Target, a Bacteroidaceae ribbon-helix-helix domain protein, the antitoxin component of a toxin-antitoxin system: MAKIIEYKTLKKRIVRAISKGNHSTKYIIEAVECELQYRDFCRAIAELQCEGIVSYSDELEGYYLTK

Starting antibody Fv, numbered sequentially along each chain: VH: EVQLVESGGGLVQPGGSLRLSCAASGFTFSTAYMTWVRQAPGKGLEWVSYISGSRGNTYYADSVKGRFTISRDNSKNTLYLQMNSLRAEDTAVYYCARVENIAGMLLLVVWGQGTLVTVSS VL: DIQMTQSPSSLSASVGDRVTITCQASQDLNIVVNWYQQKPGKAPKLLIYDIETLHTGVPSRFSGSGSGTDFTFTISSLQPEDIATYYCQQHYLYLMTFGQGTKVEIK

Co-folded model of the target and the binder:
């Protein structure tokens, strides 16, 4: 049973999933277990990009931690 | 200016094959996400297939999986749809569209004019 | 798979009328919903993405709203050039589903 993850916790879990090698949208969602929060995921990842924490690579088609 | 021009439609018998082309211009094709959407005469829109940019990952609607193959040739700025084992229900106008990915939100921002495929005995 | 049930299938209204179209998703997966306009004989055109955001160049008489499984598209003051079929479209990852469409005509 998937639980709804509180938004601040969702953002932290996304960063942790990426740091552990999950880079595609699908793999990050699976690792975080936020399958019921797809739109919330999209908003969270957009904020992380704006904050300079996460970057998207067109070449690798995935999200990476910003150096 | 961004343009998409489909070609290759026509009349084909059931069980036959046809390859559609979508010529792209005005944007960086090699990293662009692309999709095919079809519309049977007098009916609504139906998503067919999707290909990602640099990695070229492909996805298909269940109705066409195993019969249709989406591909791209980045050197020619061209998207393809190979359609095999065609059925009458595949009769439709086929549109290609450029997909914009905004933080996982997929938008079909530019559409071609469509090419008609008719599958009839 | 998520189905999108769009209603009404057609409607007829006068210039200046407020027009409302609804879509209902078969499941609440916190989905992304977009709206497209297709004029007769033309390719579809994106109007609204992410439920409520107008795409660049789209007139402000168009709007979207909704949450959960219920989504609404509104034309605040129908114009003659708004004669078209309108489609809601959801996506979840790379999978996309369109509603059946709503044909809008002028009385």
């Amino acid at each position: 049973m998937a639980k709804i993850i509180e938004y601040k916790t969702l953002k932290k879990r996304i960063v942790r999933a990426i740091s552990k090698g999950n880079h595609s949208t699908k793999y990050i969602i699976e690792a975080v277990e936020c399958e019921l929060q797809y739109r919330d995921f999209c908003r969270a990842i957009a904020e992380l990009q704006c904050e300079g924490i996460v970057s998207y690579s067109d070449e690798l088609e995935g999200y990476y931690l910003t150096k | 200016e961004v343009q998409l021009v489909e070609s290759g439609g026509g009349l084909v018998q059931p069980g036959g094959s046809l390859r559609l082309s979508c010529a792209a211009s005005g944007f960086t094709f090699s990293t662009a996400y692309m999709t095919w959407v079809r519309q049977a005469p007098g009916k609504g829109l139906e998503w067919v297939s999707y290909i990602s940019g640099s990695r070229g990952n492909t996805y298909y609607a269940d109705s066409v999986k195993g019969r249709f193959t989406i591909s791209r040739d980045n050197s020619k700025n061209t998207l393809y749809l190979q359609m095999n084992s065609l059925r009458a229900e595949d009769t439709a106008v086929y549109y290609c569209a450029r997909v914009e990915n905004i933080a996982g939100m997929l938008l079909l921002v530019v559409w071609g004019q469509g090419t008609l495929v008719t599958v009839s005995s | 798979d998520i189905q999108m049930t769009q209603s009404p299938s057609s409607l007829s209204a006068s210039v200046g009328d407020r027009v409302t179209i609804t879509c209902q998703a078969s499941q609440d997966l916190n989905i992304v919903v977009n709206w497209y306009q297709q004029k007769p004989g033309k390719a579809p055109k994106l109007l609204i993405y992410d439920i409520e955001t107008l795409h660049t160049g789209v007139p402000s008489r168009f709007s979207g709203s909704g949450s959960g499984t219920d989504f609404t598209f509104t034309i605040s003051s129908l114009q003659p050039e708004d004669i078209a079929t309108y489609y809601c479209q959801q996506h979840y990852l790379y999978l996309m589903t369109f509603g059946q469409g709503t044909k809008v005509e002028i009385k």

Nothing was measured in a lab: every structure and every effect was a computer prediction.

## Variant 1

The way I saw it, VH Ser54→Ile + VH Gly56→Ser was a predicted gain for binding. In CDR-H2, VH Ile54 gave up serine's hydrogen bond to the target Asp58 backbone and packed against Asp58 instead, still touching Glu59 and bonding to Glu61 through its backbone. VH 56 only grazed target Glu61 before and after. Better packing was a plausible cause, though neither mutation was isolated. Both were carried forward.

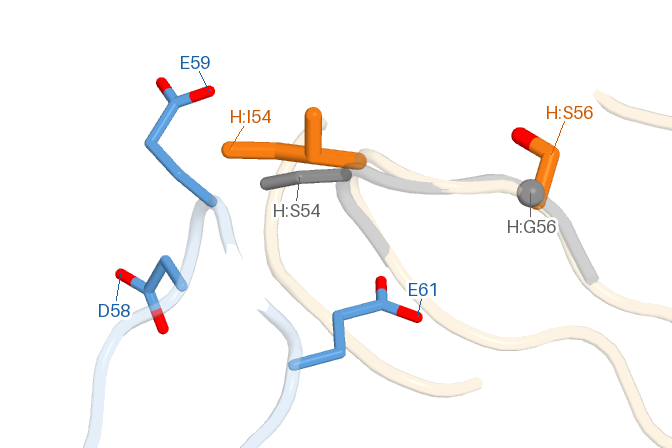
VH Ser54→Ile + VH Gly56→Ser beside target Asp58, Glu59 and Glu61, with old side chains gray, new ones orange and target residues blue. Here and below, any dashes link polar atoms that lie close in one sampled model; the text goes by what most predictions agree on, which may be fewer bonds.

## Variant 2

With VH Gly53→His + VH Gly104→Ala applied, predicted binding was maintained. VH His53 added a hydrogen bond to target Tyr56 and packing on Asp58 and Glu61, while VH Ala104 reached target Phe41. Perhaps offsetting this, VH Tyr33 stopped packing on target Glu61 and VL Leu93 lost its backbone bond to target Tyr38. Neither mutation was kept.

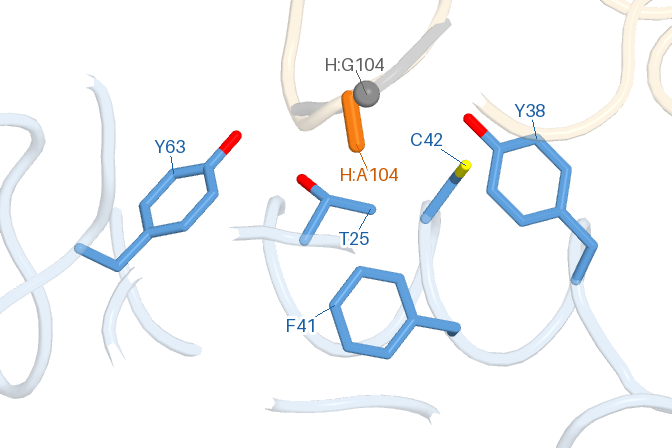
VH Gly104→Ala near target Thr25, Tyr38, Phe41 and Tyr63.

## Variant 3

In this binder, VL Leu29→Ile + VL Ile31→Leu boosted predicted binding. In CDR-L1, VL Leu29 had only skimmed target residues 35 to 38, whereas isoleucine settled against Leu36. VL 31 stayed marginal to target Arg39. The hydrophobic contact may have helped, although the mutations were not separated. Both joined the running best.

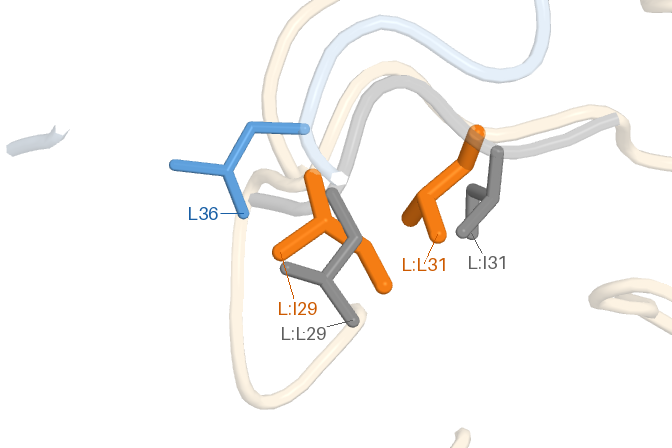
VL Leu29→Ile + VL Ile31→Leu with target Leu36.

## Variant 4

Applied to the running best, VH Ser52→Leu strongly disfavored modelled binding and was discarded. Serine's hydroxyl had bonded to target Glu61; leucine could only lean against it. VH Tyr33 also lost its packing on that glutamate, and VH Ala103 left target Ile45. A bulky nonpolar group apparently suited this acidic spot poorly.

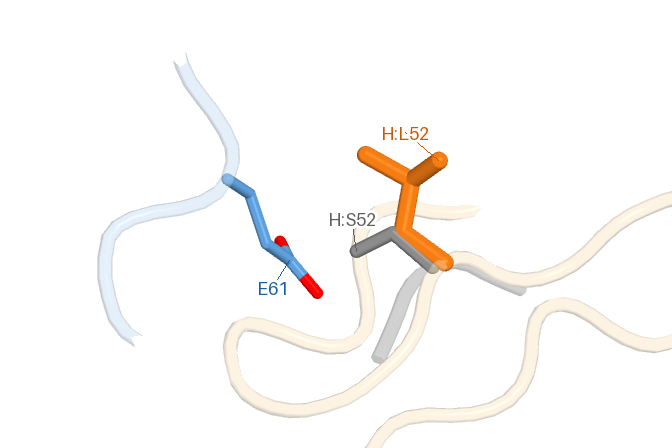
VH Ser52→Leu beside target Glu61.

## Variant 5

I read VL Asp50→Thr + VL Tyr92→Trp as a predicted loss for binding. Neutral threonine gave up the salt bridge to target Arg39 and found no lasting contact. In CDR-L3, VL Trp92 reproduced tyrosine's contacts with target Glu35 and Tyr38. Some backbone bonds shifted elsewhere, but the missing charge pair seemed the likelier cause. The variant was dropped.

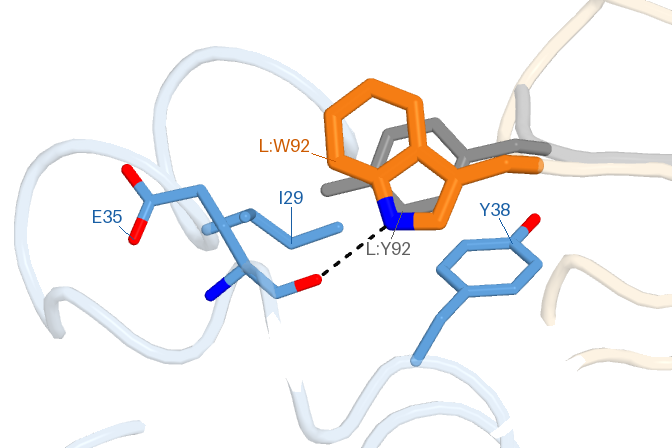
VL Tyr92→Trp near target Ile29, Glu35 and Tyr38.

## Variant 6

With VH Ile54→Ser + VL Ile51→Val applied, expected binding was reduced, and neither was kept. Serine again traded packing on target Asp58 for a hydrogen bond, and VH Arg55 lost its bond to the target Glu59 backbone. VL Val51 still packed on target Arg39. This fitted a preference for isoleucine at VH 54, without clearing the valine.

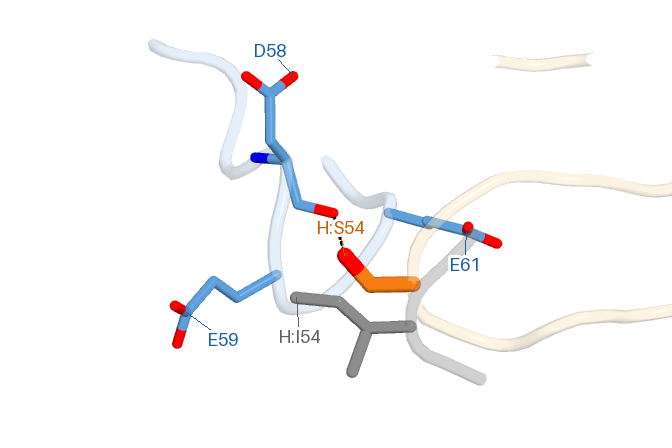
VH Ile54→Ser beside target Asp58, Glu59 and Glu61.

## Variant 7

In this binder, VH Tyr33→Arg + VH Ile54→Met reduced predicted binding. In CDR-H1, VH Arg33 kept the hydrogen bond to target Tyr56, but lost the packing on Glu61 and formed no salt bridge. VH Met54 no longer packed on target Asp58. Either loss could have mattered, and the running best stood.

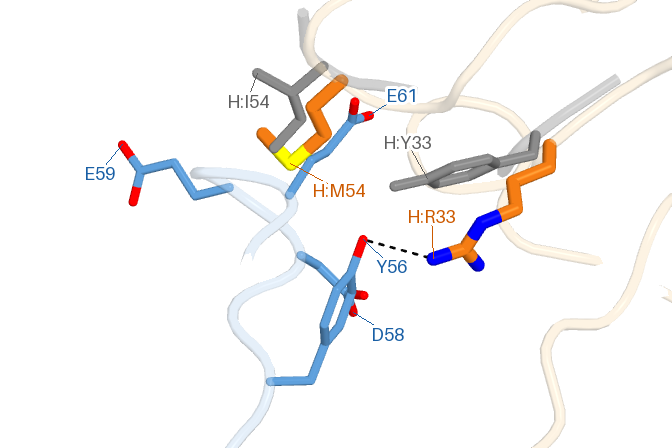
VH Tyr33→Arg + VH Ile54→Met near target Tyr56, Asp58, Glu59 and Glu61.

## Variant 8

Applied to the running best, VH Tyr33→Val + VH Gly104→Glu was binding-neutral in the prediction. The shorter VH Val33 lost tyrosine's hold on target Tyr56 and Glu61. In CDR-H3, VH Glu104 added hydrogen bonds and packing with target Thr25 and Tyr63, while VH Ala103 slipped off target Ile45. Gains and losses may have cancelled; neither mutation was retained.

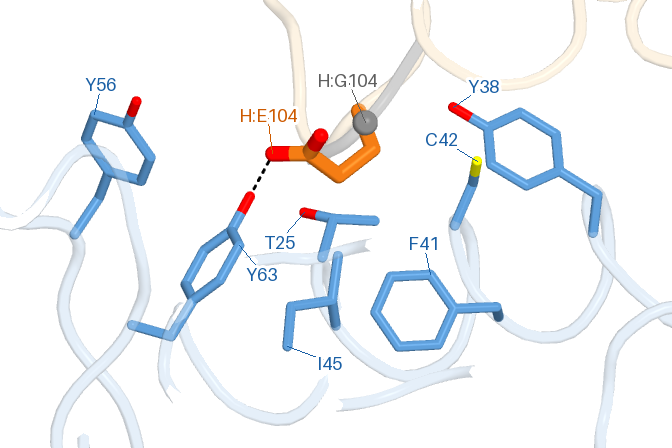
VH Gly104→Glu near target Thr25, Tyr38, Ile45 and Tyr63.

## Variant 9

As I saw it, VH Gly104→Ser was a computed gain for binding. Glycine had offered only its backbone, bonding to target Tyr38. Serine kept that bond, hydrogen-bonded to Thr25 and Tyr63, and packed on Thr25 and Phe41. Its small side chain apparently reached the target's hydroxyls without displacing neighbors. It was carried forward.

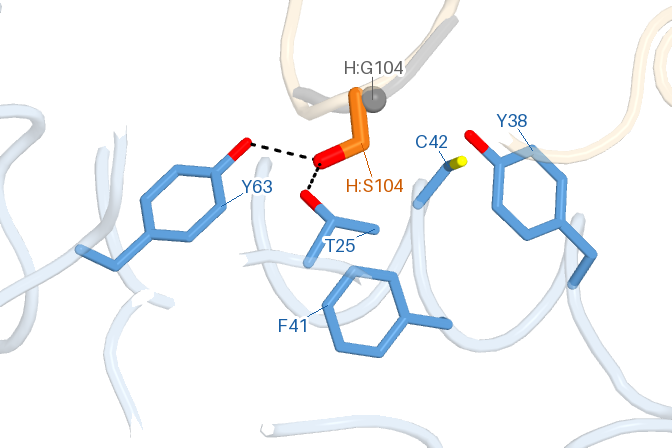
VH Gly104→Ser among target Thr25, Tyr38, Phe41 and Tyr63.

## Variant 10

With VH Thr31→Ser applied, modelled binding was maintained. Both residues packed on target Asp58, so threonine's extra methyl seemed dispensable. The running best kept threonine.

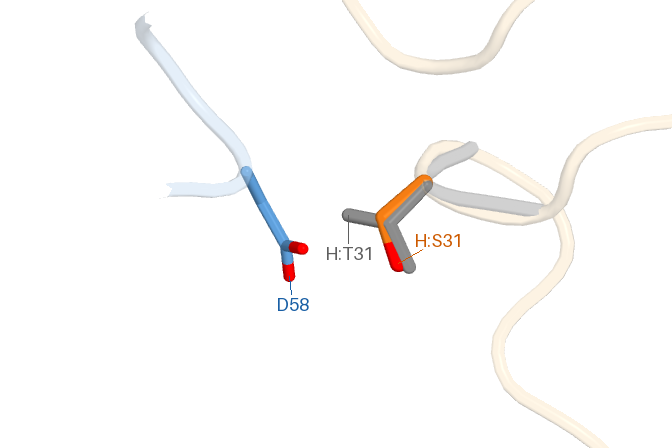
VH Thr31→Ser beside target Asp58.

## Variant 11

In this binder, VL Ile29→Tyr did not alter predicted binding. The ring rested on target Leu36 as isoleucine had, and its hydroxyl found no target partner. Isoleucine stayed.

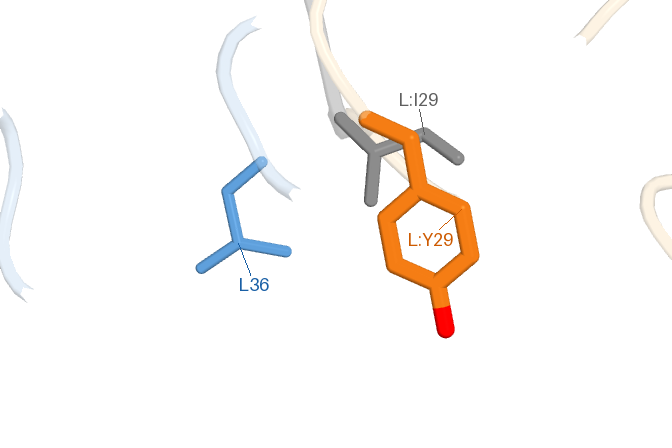
VL Ile29→Tyr beside target Leu36.

## Variant 12

Applied to the running best, VH Gly53→Asp + VL Asp50→Ser disfavored predicted binding. VH Asp53 lost glycine's backbone bond to target Glu61 and put negative charge near both Asp58 and Glu61. VL Ser50 gave up the salt bridges to target Arg39 and Arg43. Both changes plausibly worsened the charge match, and the pair was dropped.

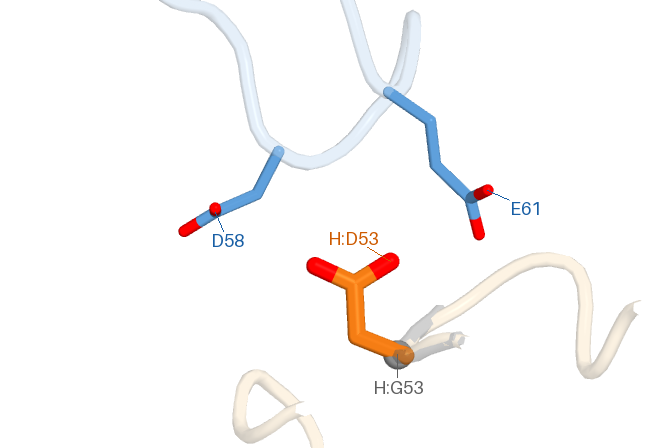
VH Gly53→Asp beside target Asp58 and Glu61.

## Variant 13

To my eye, VH Ser104→Gln was a predicted loss for binding. Glutamine still hydrogen-bonded to target Thr25 and Tyr63, but lost the packing on Phe41 and the backbone bond to Tyr63. VH Ala103 left target Ile45, as it had with glutamate here, suggesting that long side chains nudged the loop. Serine stayed.

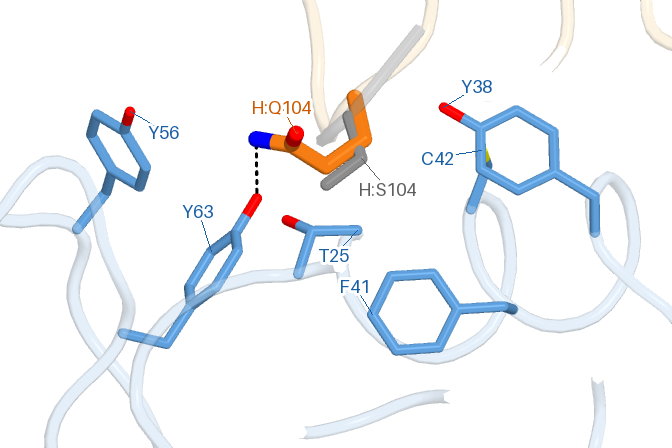
VH Ser104→Gln near target Thr25, Tyr38, Phe41 and Tyr63.

## Variant 14

With VH Asn101→Ile + VL Ile51→Pro applied, predicted binding was sharply reduced, and the variant was discarded. VH Asn101 had only brushed target Tyr56 and Tyr63, while VL Ile51 had packed on target Arg39. The variant could not be placed reliably, so no new contacts explained the result. Proline might have distorted CDR-L2, or asparagine might have been supporting CDR-H3.

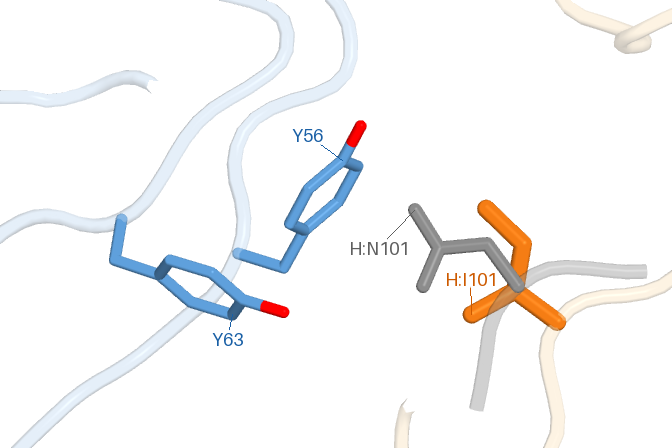
VH Asn101→Ile, laid onto the earlier design's pose, near target Tyr56 and Tyr63.

## Variant 15

In this binder, VH Ser52→Asn + VH Met105→Trp reduced expected binding. VH Asn52 still hydrogen-bonded to target Glu61, and VH Trp105 extended methionine's packing on target Cys42 to Arg43 and Ala46. However, VH Arg55 lost its bond to the target Glu59 backbone and its packing on Leu60. Extra bulk at either site may have shifted the fit. Neither was kept.

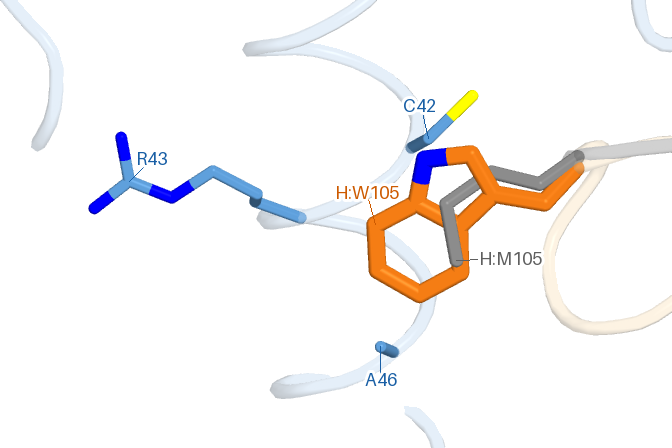
VH Met105→Trp beside target Cys42, Arg43 and Ala46.

## Variant 16

Applied to the running best, VL Leu31→Pro was predicted to be binding-neutral. Neither residue did more than graze target Arg39. VL Ile29, VL Val32 and VH Ser104 lost packing on target Leu36, Arg39 and Phe41 respectively, so the contacts did not explain the tolerance. Leucine stayed.

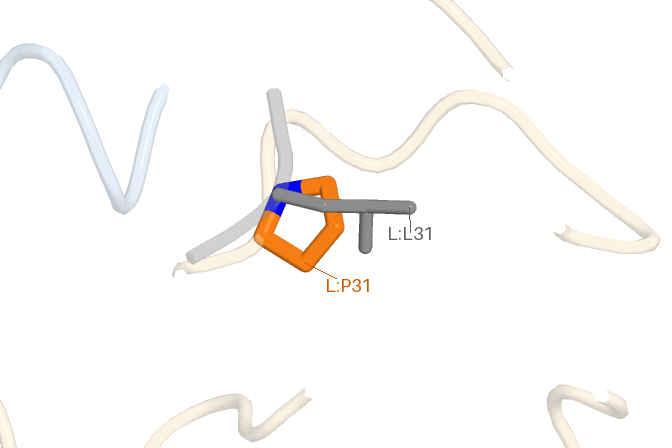
VL Leu31→Pro, with no target residue close enough to be drawn.

## Variant 17

I took VH Ser52→Pro + VH Ile54→Tyr as a modelled loss for binding. VH Pro52 could not donate serine's hydrogen bond to target Glu61, and VH Gly53 and VH Tyr33 also lost contact with that glutamate. VH Tyr54 retained isoleucine's contacts, making proline the likelier cause. Both were dropped.

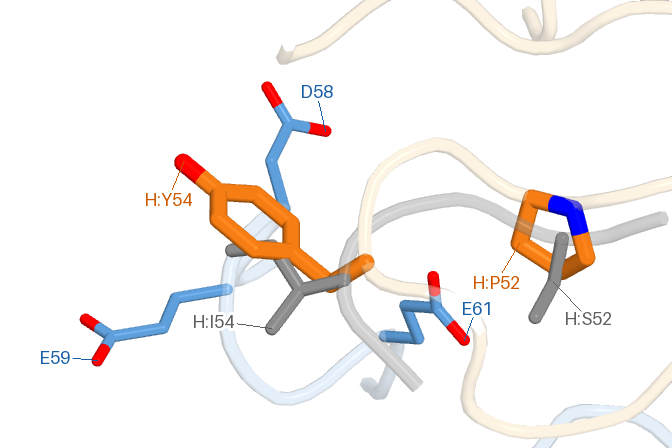
VH Ser52→Pro + VH Ile54→Tyr near target Asp58, Glu59 and Glu61.

## Variant 18

With VH Arg55→Leu applied, predicted binding was maintained. Leucine lost the hydrogen bonds to the target Glu59 and Leu60 backbones and the packing on Leu60, but kept its backbone bond and packing with Glu61. Those remaining contacts apparently sufficed. The running best kept arginine.

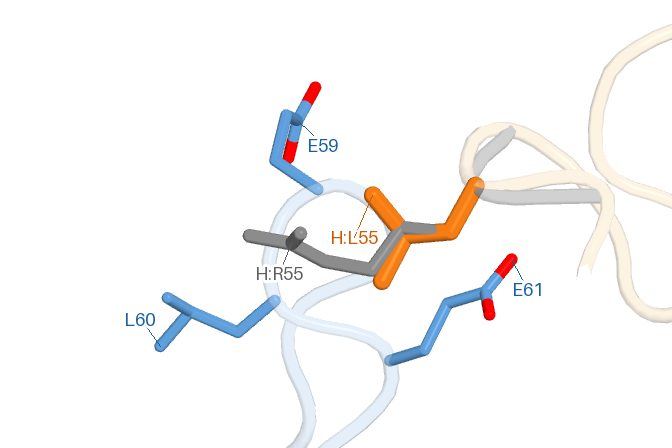
VH Arg55→Leu beside target Glu59, Leu60 and Glu61.

## Overall best

Variant 9 was the overall best, with a confidently modelled interface and far better predicted binding than the start. It carried VH Ser54→Ile + VH Gly56→Ser + VH Gly104→Ser + VL Leu29→Ile + VL Ile31→Leu.

Final sequence: VH: EVQLVESGGGLVQPGGSLRLSCAASGFTFSTAYMTWVRQAPGKGLEWVSYISGIRSNTYYADSVKGRFTISRDNSKNTLYLQMNSLRAEDTAVYYCARVENIASMLLLVVWGQGTLVTVSS VL: DIQMTQSPSSLSASVGDRVTITCQASQDINLVVNWYQQKPGKAPKLLIYDIETLHTGVPSRFSGSGSGTDFTFTISSLQPEDIATYYCQQHYLYLMTFGQGTKVEIK

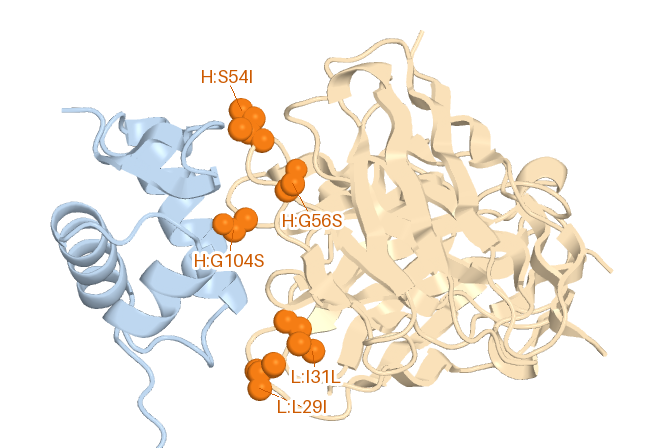
The whole final complex, target pale blue and binder pale orange, with side chains that differ from the start as orange spheres.

## What the predictions favored

Along the target's acidic Asp58 to Glu61 stretch, the predictions favored a small hydrogen-bond donor, serine, at VH 52, and backbone bonds to Glu61 from VH 53 to 55. Isoleucine at VH 54 looked preferable, though it was never tested alone. Near target Thr25, Phe41 and Tyr63, they favored a short polar side chain at VH 104, where serine beat both glycine and glutamine.

On the light chain, they favored aspartate at VL 50 opposite target Arg39 and Arg43, and accepted isoleucine or tyrosine at VL 29 against target Leu36. VL Asn30 gripped the target's Arg39 and Asp40 backbone, and VL 91 to 93 packed around target Tyr38, though these roles went largely untested. VH 31, VH 55 and VL 31 tolerated the substitutions tried.

The clearest things to avoid were leucine at VH 52 and glutamine at VH 104. On evidence from paired mutations only, the predictions also disfavored proline at VH 52 or VL 51, negative charge at VH 53, and removing the charge at VL 50.